The target is a CBS domain-containing protein: MDTRIATTADGIMSRPVVTVPPGLEVGAIAGLIRKHRISGIPVVDPEDHVLGLISEYDLLAKTGGTAAEIMTTAVISVSPDTAISDVRQLLVSQHIGRLPVLSGGRLAGIISRGDLVALLATEWVCGVCGEPARGESPPASCPKCGGDTAGFTLQEQPPGP

The starting design is a 78-residue minibinder: MAEVTLKEKIDEDGRRYFRGIVEYDGETYEYEEEELADIMIALVDLLKKLLPDKAVIITEVDKDGIIRVRLNPEYLLR

The predicted pose of the binder on its target:
Amino acid sequence: MDTRIATTADGIMSRPVVTVPPGLEVGAIAGLIRKHRISGIPVVDPEDHVLGLISEYDLLAKTGGTAAEIMTTAVISVSPDTAISDVRQLLVSQHIGRLPVLSGGRLAGIISRGDLVALLATEWVCGVCGEPARGESPPASCPKCGGDTAGFTLQEQPPGP
Amino acid sequence: MAEVTLKEKIDEDGRRYFRGIVEYDGETYEYEEEELADIMIALVDLLKKLLPDKAVIITEVDKDGIIRVRLNPEYLLR
């Protein structure tokens, strides 16, 4: 059985992406965030170019009537082929809530910490070097150190503390 | 206009690092970091300081290490 390991952003990104246009009023944006239970919404133009992101913080801390007036305009994004290790560092180490994934300058998907947690819930960990491997079964060998399949441990994330 | 270059490099020991260069208004700013996330944050922080508050700064990193910075103040005027 061939086990595929998700190694890049396109393997874990969520789509379709809930987005808003720059003119959408704040009340409607808040409704979308509550309905979809998401930590950030991309603001896009009609060609799906990202103009900004709106977080719950933006809604609570900023004054303005529309998406364009409250959005964060300094947005870090990745490409579909960005390595998951780099995506993880961006989301976890730098406290970035969601990463838009752009392809050809257009929004292709989005990655959240929840998408990373879902990945970890089915993740195998090399007992030799600690390298994670994604799949329903352990890989035949560690992609980093070459360690044997028998050395992999399924990583579980139980609910709670 | 700011020009941004990000390159993945390999040092003499075979370790990955990143070099970022920003050219703006005749000045050159250079950064080196071992992690992609760190160099991305440093570049974004610099660009926020150099560019007007209304600039839209969208950075995109691909596997080749090329950052595209989208500067479009016209989006902020809409």

The site centers on a target strand running from Ala74 to Val78, flanked by Val50 and Leu51 and by a helix bearing Asp86, Gln89 and Leu90. The binder pairs its fourth strand with the target's, backbone to backbone, while its helix lays Leu36, Ala37, Met40 and Val44 across the target's Asp86, Leu90 and Ile76.

All structures and binding changes here are computed, not measured. Each variant alters the baseline, the best binder up to that point.

The binder with arginine 70 to glutamine and asparagine 72 to isoleucine is a stronger predicted hit than the starting design, and becomes the baseline. Position 70 only brushes the target's Gly105 either way, while Ile72 gains a light touch on the target's Val50 and Leu51. The binder also slides, so that its Val56 takes over from Ile57 in pairing with the target's Thr73 and Val75. Neither substitution can claim the gain alone.

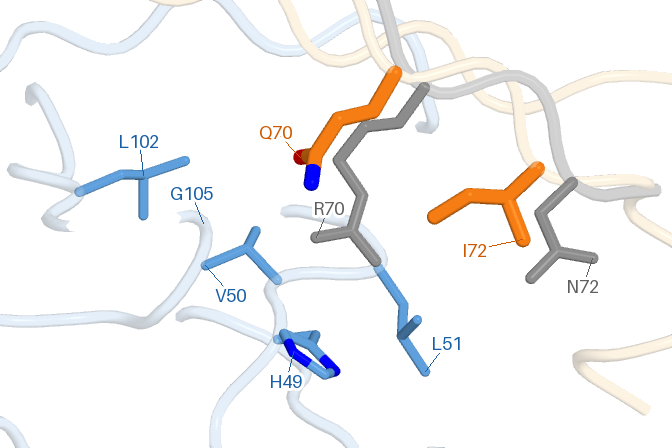
Arginine 70 to glutamine and asparagine 72 to isoleucine near the target's Val50, Leu51 and Gly105, with old side chains gray, new ones orange and target residues blue. In every panel, a dashed line is a polar contact in that particular model; the discussion ignores those that don't recur across predictions.

Assuming the binder acquires alanine 42 to leucine, alanine 55 to glycine, valine 56 to proline and glutamate 60 to phenylalanine, the complex is predicted to be less stable. The model cannot place this variant reliably. Proline is a plausible culprit, since it lacks the backbone NH that Val56 offers to the target's strand, but glycine also removes the side chain that met the target's Thr73.

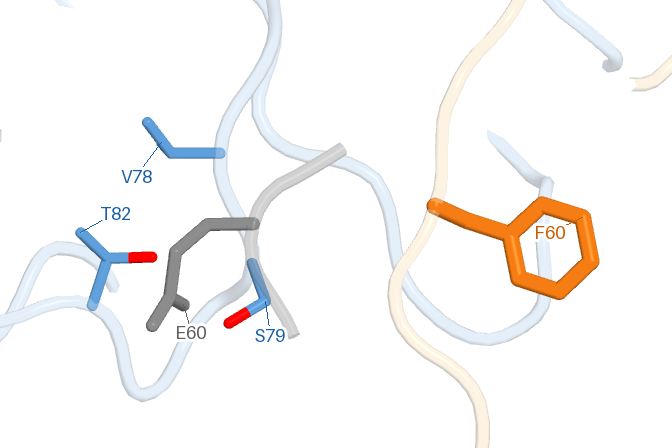
Glutamate 60 to phenylalanine, with the variant laid onto the earlier pose, beside the target's Val78, Ser79 and Thr82.

For isoleucine 57 to valine, predicted affinity declines from the baseline. The smaller side chain still meets the target's Val75 and now reaches Val50 too, while the binder's Glu74 loses a hydrogen bond to the target's Thr73. Valine may fill the space less well, though the contacts give no clear answer.

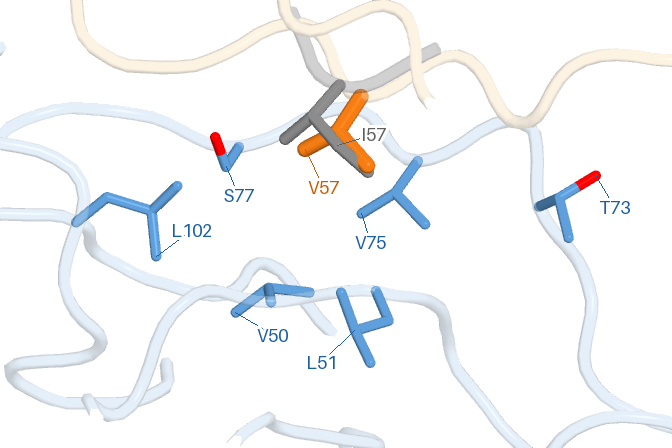
Isoleucine 57 to valine among the target's Val50, Val75 and Leu102.

The binder with glutamine 70 to isoleucine is a weaker predicted hit. Glutamine grazes the target's Gly105, and isoleucine makes no lasting contact. A hydrophobic group may be poorly suited to this fringe of the interface.

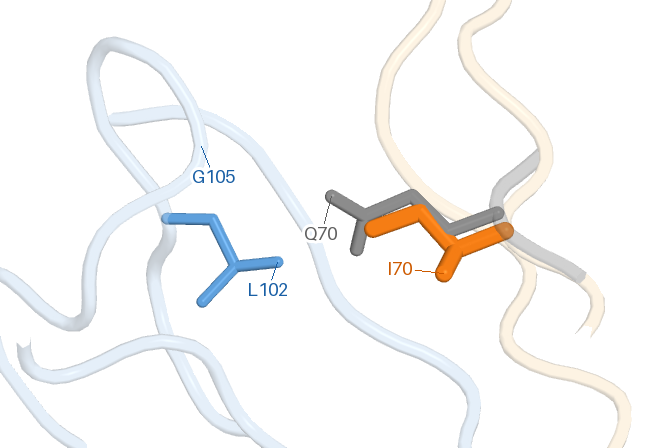
Glutamine 70 to isoleucine near the target's Leu102 and Gly105.

With valine 44 to isoleucine and isoleucine 57 to leucine, the complex is expected to be less stable, and no dependable binding mode emerges. In the baseline, Val44 rests on the target's Ala74 and Ile76, and Ile57 on its Val75. Both replacements stay hydrophobic, so shape is the likely problem at one position or both.

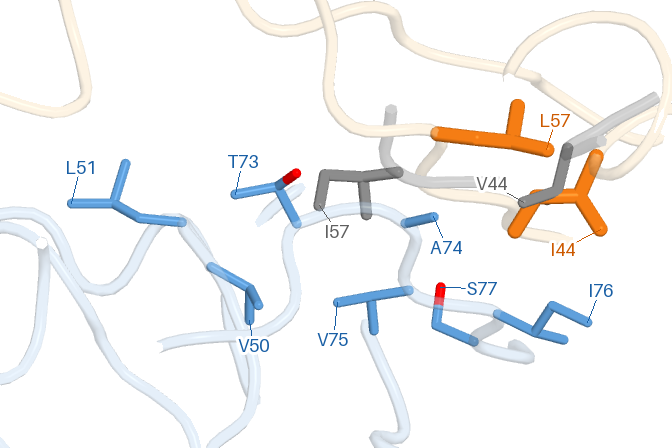
Valine 44 to isoleucine and isoleucine 57 to leucine around the target's Ala74, Val75 and Ile76.

Isoleucine 58 to tryptophan brings a large decline in predicted affinity, leaving the binder's placement uncertain. Ile58 sits in the middle of the paired strand, its backbone bonded to the target's Val75 and Ser77. Tryptophan could form the same bonds in principle, but its bulky rings probably keep the strands from closing.

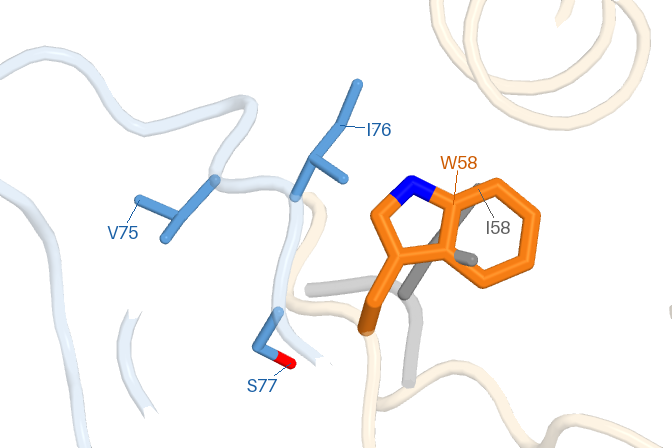
Isoleucine 58 to tryptophan beside the target's Val75, Ile76 and Ser77.

The binder with alanine 55 to isoleucine is a much stronger predicted hit and becomes the baseline. At the start of the paired strand, alanine reaches only the target's Thr73, whereas isoleucine covers Leu51 as well. Burying that hydrophobic patch likely explains the gain, which comes even though the binder's Arg16 loses its salt bridge to the target's Asp86.

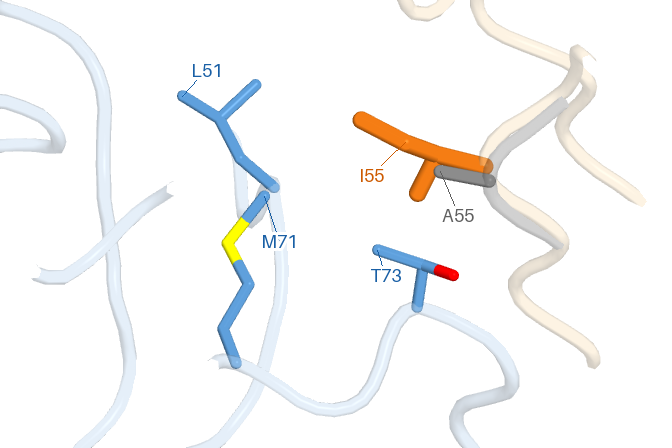
Alanine 55 to isoleucine next to the target's Leu51, Met71 and Thr73.

Give the binder phenylalanine 18 to tyrosine, and the modelled complex is more stable. From the second strand, phenylalanine only skims the target's Gln89. Tyrosine keeps the ring and adds a hydroxyl, and the resulting hydrogen bond to that glutamine is the natural explanation. Tyr18 joins the baseline.

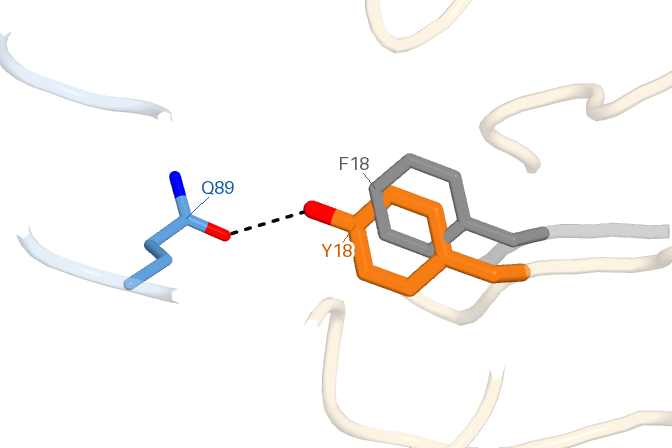
Phenylalanine 18 to tyrosine beside the target's Gln89.

Predicted affinity falls sharply with leucine 36 to alanine and leucine 77 to phenylalanine. In the binder's tail, Phe77 settles against the target's Pro22 and Leu51, where leucine made only glancing contacts. In the helix, however, Ala36 gives up leucine's hold on the target's Asp86, Gln89 and Leu90, and the binder's Tyr18 loses its hydrogen bond. The shortened helix residue looks the likelier cause.

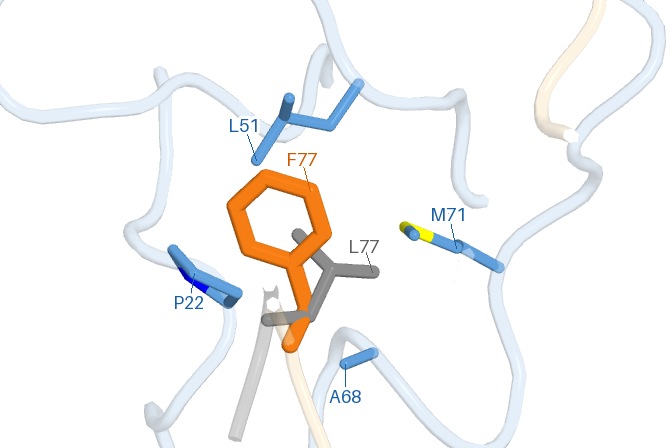
Leucine 77 to phenylalanine among the target's Pro22, Leu51, Ala68 and Met71.

The binder with glutamate 8 to arginine is a much weaker predicted hit. The arginine, on the first strand, forms a salt bridge with the target's Asp86 where glutamate had no contact. But the binder moves toward its starting strand alignment, with Ile57 pairing to the target's Thr73 and Ile55 leaving the target's Leu51 and Thr73. That displacement seems to cost more than the salt bridge earns.

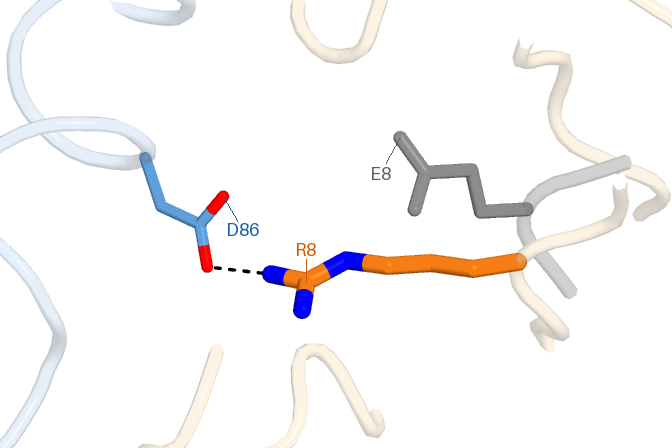
Glutamate 8 to arginine with the target's Asp86.

Assuming the binder acquires leucine 36 to alanine by itself, the complex is predicted to be far less stable. Alanine again falls short of the target's helix. The binder's Tyr18, Met40 and Ile41 also lose contacts with the target's Gln89, Ile76 and Ile96, respectively. Leu36 appears to seat this whole side of the interface, and its loss could account for the earlier result with Phe77.

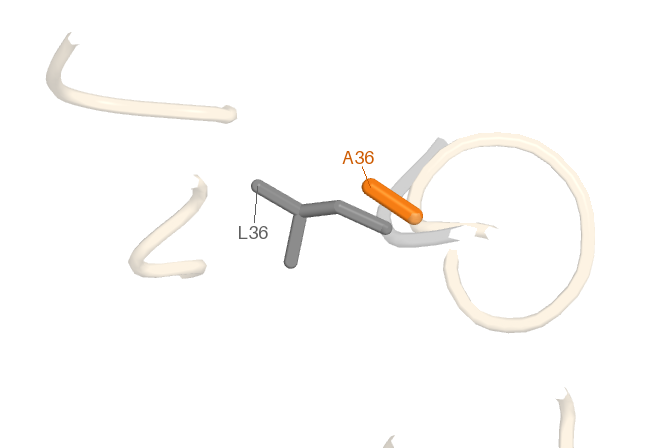
Leucine 36 to alanine, with the old binder laid onto the new pose and no target residue close enough to draw.

For aspartate 64 to glutamine and isoleucine 67 to valine, predicted affinity drops far below the baseline. Neither loop position holds a contact with the target before or after. Yet the strand alignment slips again, and the binder's Ile55 leaves the target's Leu51 and Thr73. The loop may help position the strand, though the contacts do not show how.

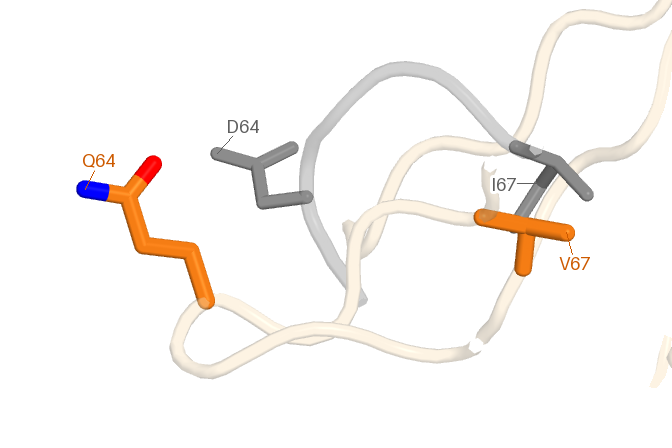
Aspartate 64 to glutamine and isoleucine 67 to valine, with the old binder laid onto the new pose and no target residue near enough to show.

The binder with lysine 48 to alanine, isoleucine 58 to phenylalanine, glutamine 70 to aspartate and leucine 77 to methionine is a much weaker predicted hit, with no trustworthy docked arrangement. Alanine cannot supply Lys48's hydrogen bond to the target's Thr73, and phenylalanine puts a ring where Ile58 fits against the target's Ile76. This echoes the tryptophan result, but blame cannot be assigned to one substitution.

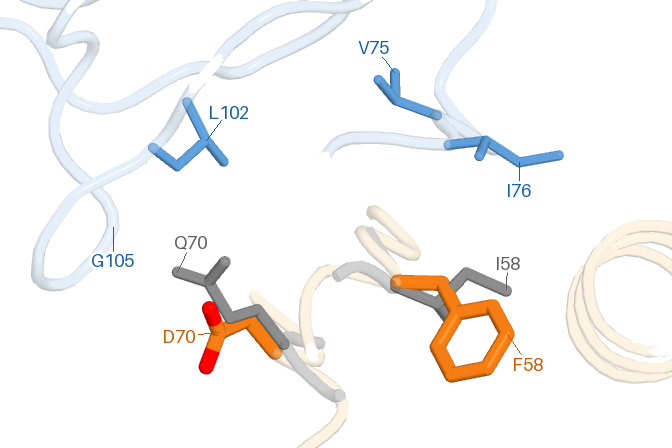
Isoleucine 58 to phenylalanine and glutamine 70 to aspartate, with the target's Val75, Ile76, Leu102 and Gly105.

With lysine 63 to arginine, the complex is expected to be about as stable as before, so the baseline keeps lysine. Both loop side chains form a salt bridge with the target's Asp86. Arginine adds hydrogen bonding, including to the target's Ser85, but the shared positive charge may already provide what this position can offer.

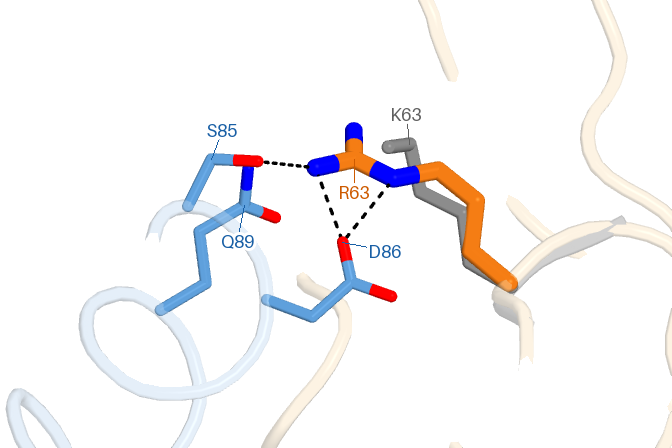
Lysine 63 to arginine near the target's Ser85, Asp86 and Gln89.

Predicted affinity declines steeply with lysine 48 to arginine, valine 56 to glutamine, glutamate 60 to proline and aspartate 62 to asparagine. The model finds no convincing fit. The backbone of Glu60 pairs with the target's Ser77, and proline could disrupt that end of the strand. Glutamine also favors strands less than valine does, so several causes are possible.

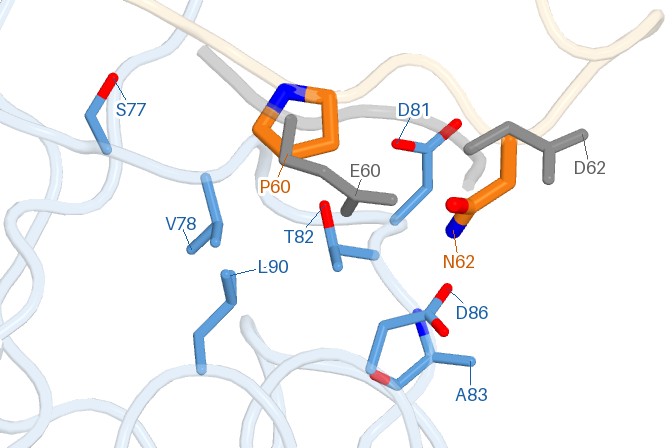
Glutamate 60 to proline and aspartate 62 to asparagine near the target's Ser77, Thr82 and Asp86.

The binder with glutamate 8 to arginine, glutamate 30 to isoleucine, glutamate 60 to leucine and aspartate 62 to proline is a stronger predicted hit, and all four enter the baseline. Glu60 held a negative charge close to the target's Asp86. Leucine lies against that residue without the repulsion, and the backbone pairing extends to the target's Ser79. In the following loop, Pro62 meets the target's Asp81, while Ile30 stays clear of the interface.

Arg8 again forms its salt bridge to the target's Asp86, this time with Ile55 still in place. Since it was harmful alone, its value appears to depend on the accompanying substitutions, perhaps the removal of acids at 60 and 62.

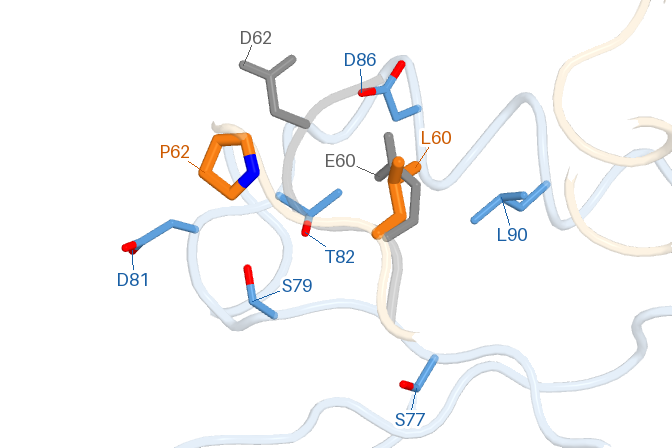
Glutamate 60 to leucine and aspartate 62 to proline beside the target's Ser79, Asp81, Thr82 and Asp86.

Assuming the binder acquires arginine 8 to tyrosine, valine 56 to tyrosine, valine 61 to threonine and arginine 78 to tryptophan, the modelled complex is much less stable. Tyr56 keeps its backbone pairing and touches the target's Ala74, and Thr61 changes little. Tyr8, though, forfeits the salt bridge, and Trp78 loses a faint contact with the target's Pro22 and Gly23. The binder's Lys48 and Ile58 also let go of the target's Thr73 and Ile76, so the damage may have several sources.

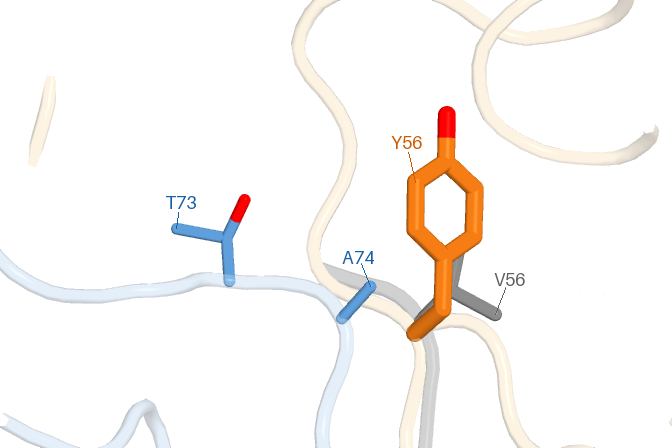
Valine 56 to tyrosine beside the target's Thr73 and Ala74.

For glutamine 70 to histidine, predicted affinity shows no real departure from the baseline, and glutamine stays. Histidine grazes the target's Gly105 much as glutamine does. Together with the isoleucine result, this suggests that a polar side chain is enough here.

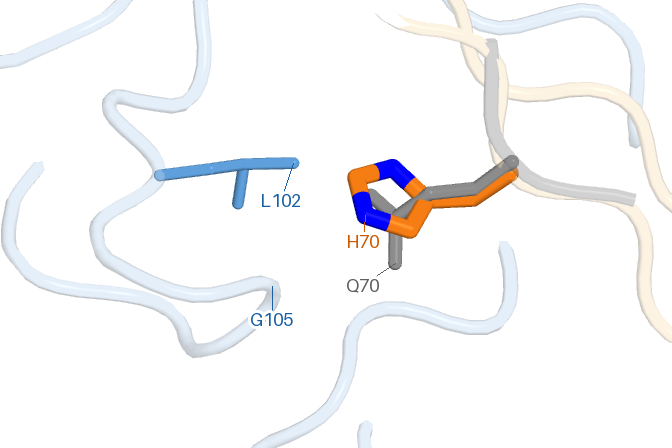
Glutamine 70 to histidine near the target's Leu102 and Gly105.

The best design overall carries Arg8, Tyr18, Ile30, Ile55, Leu60, Pro62, Gln70 and Ile72. Its interface is modelled with confidence, and it is predicted to bind far better than the starting design.

Its sequence is: MAEVTLKRKIDEDGRRYYRGIVEYDGETYIYEEEELADIMIALVDLLKKLLPDKIVIITLVPKDGIIRVQLIPEYLLR

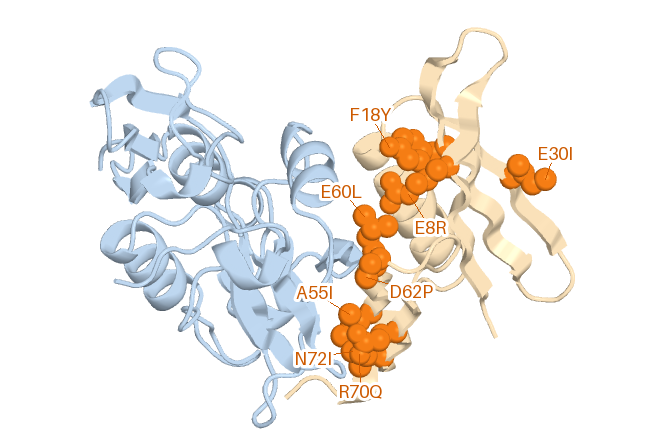
The whole final complex, with the target pale blue, the binder pale orange and side chains that differ from the start as orange spheres.

Against this target, the predictions favor a binder strand whose positions 56, 58 and 60 pair with the target's backbone from Thr73 to Ser79. That strand does best with isoleucine at 55 to cover the target's Leu51, and with isoleucine kept at 57 and 58. On the binder's helix, position 36 needs a hydrophobic side chain long enough to reach the target's Leu90, supported by Met40 and Val44 over the target's Ile76 and by Lys48 at its Thr73. Tyrosine at 18 suits the target's Gln89. Around the target's Asp86, the favored combination is neutral residues at 60 and 62 together with arginine at 8.

The predictions argue against trimming Leu36 or Ile57, placing bulky rings at 58, or putting isoleucine at 70, and they cast suspicion on proline within the paired strand. Above all, they disfavor changes that pull Ile55 off the target, even ones that add a salt bridge or lie away from the interface.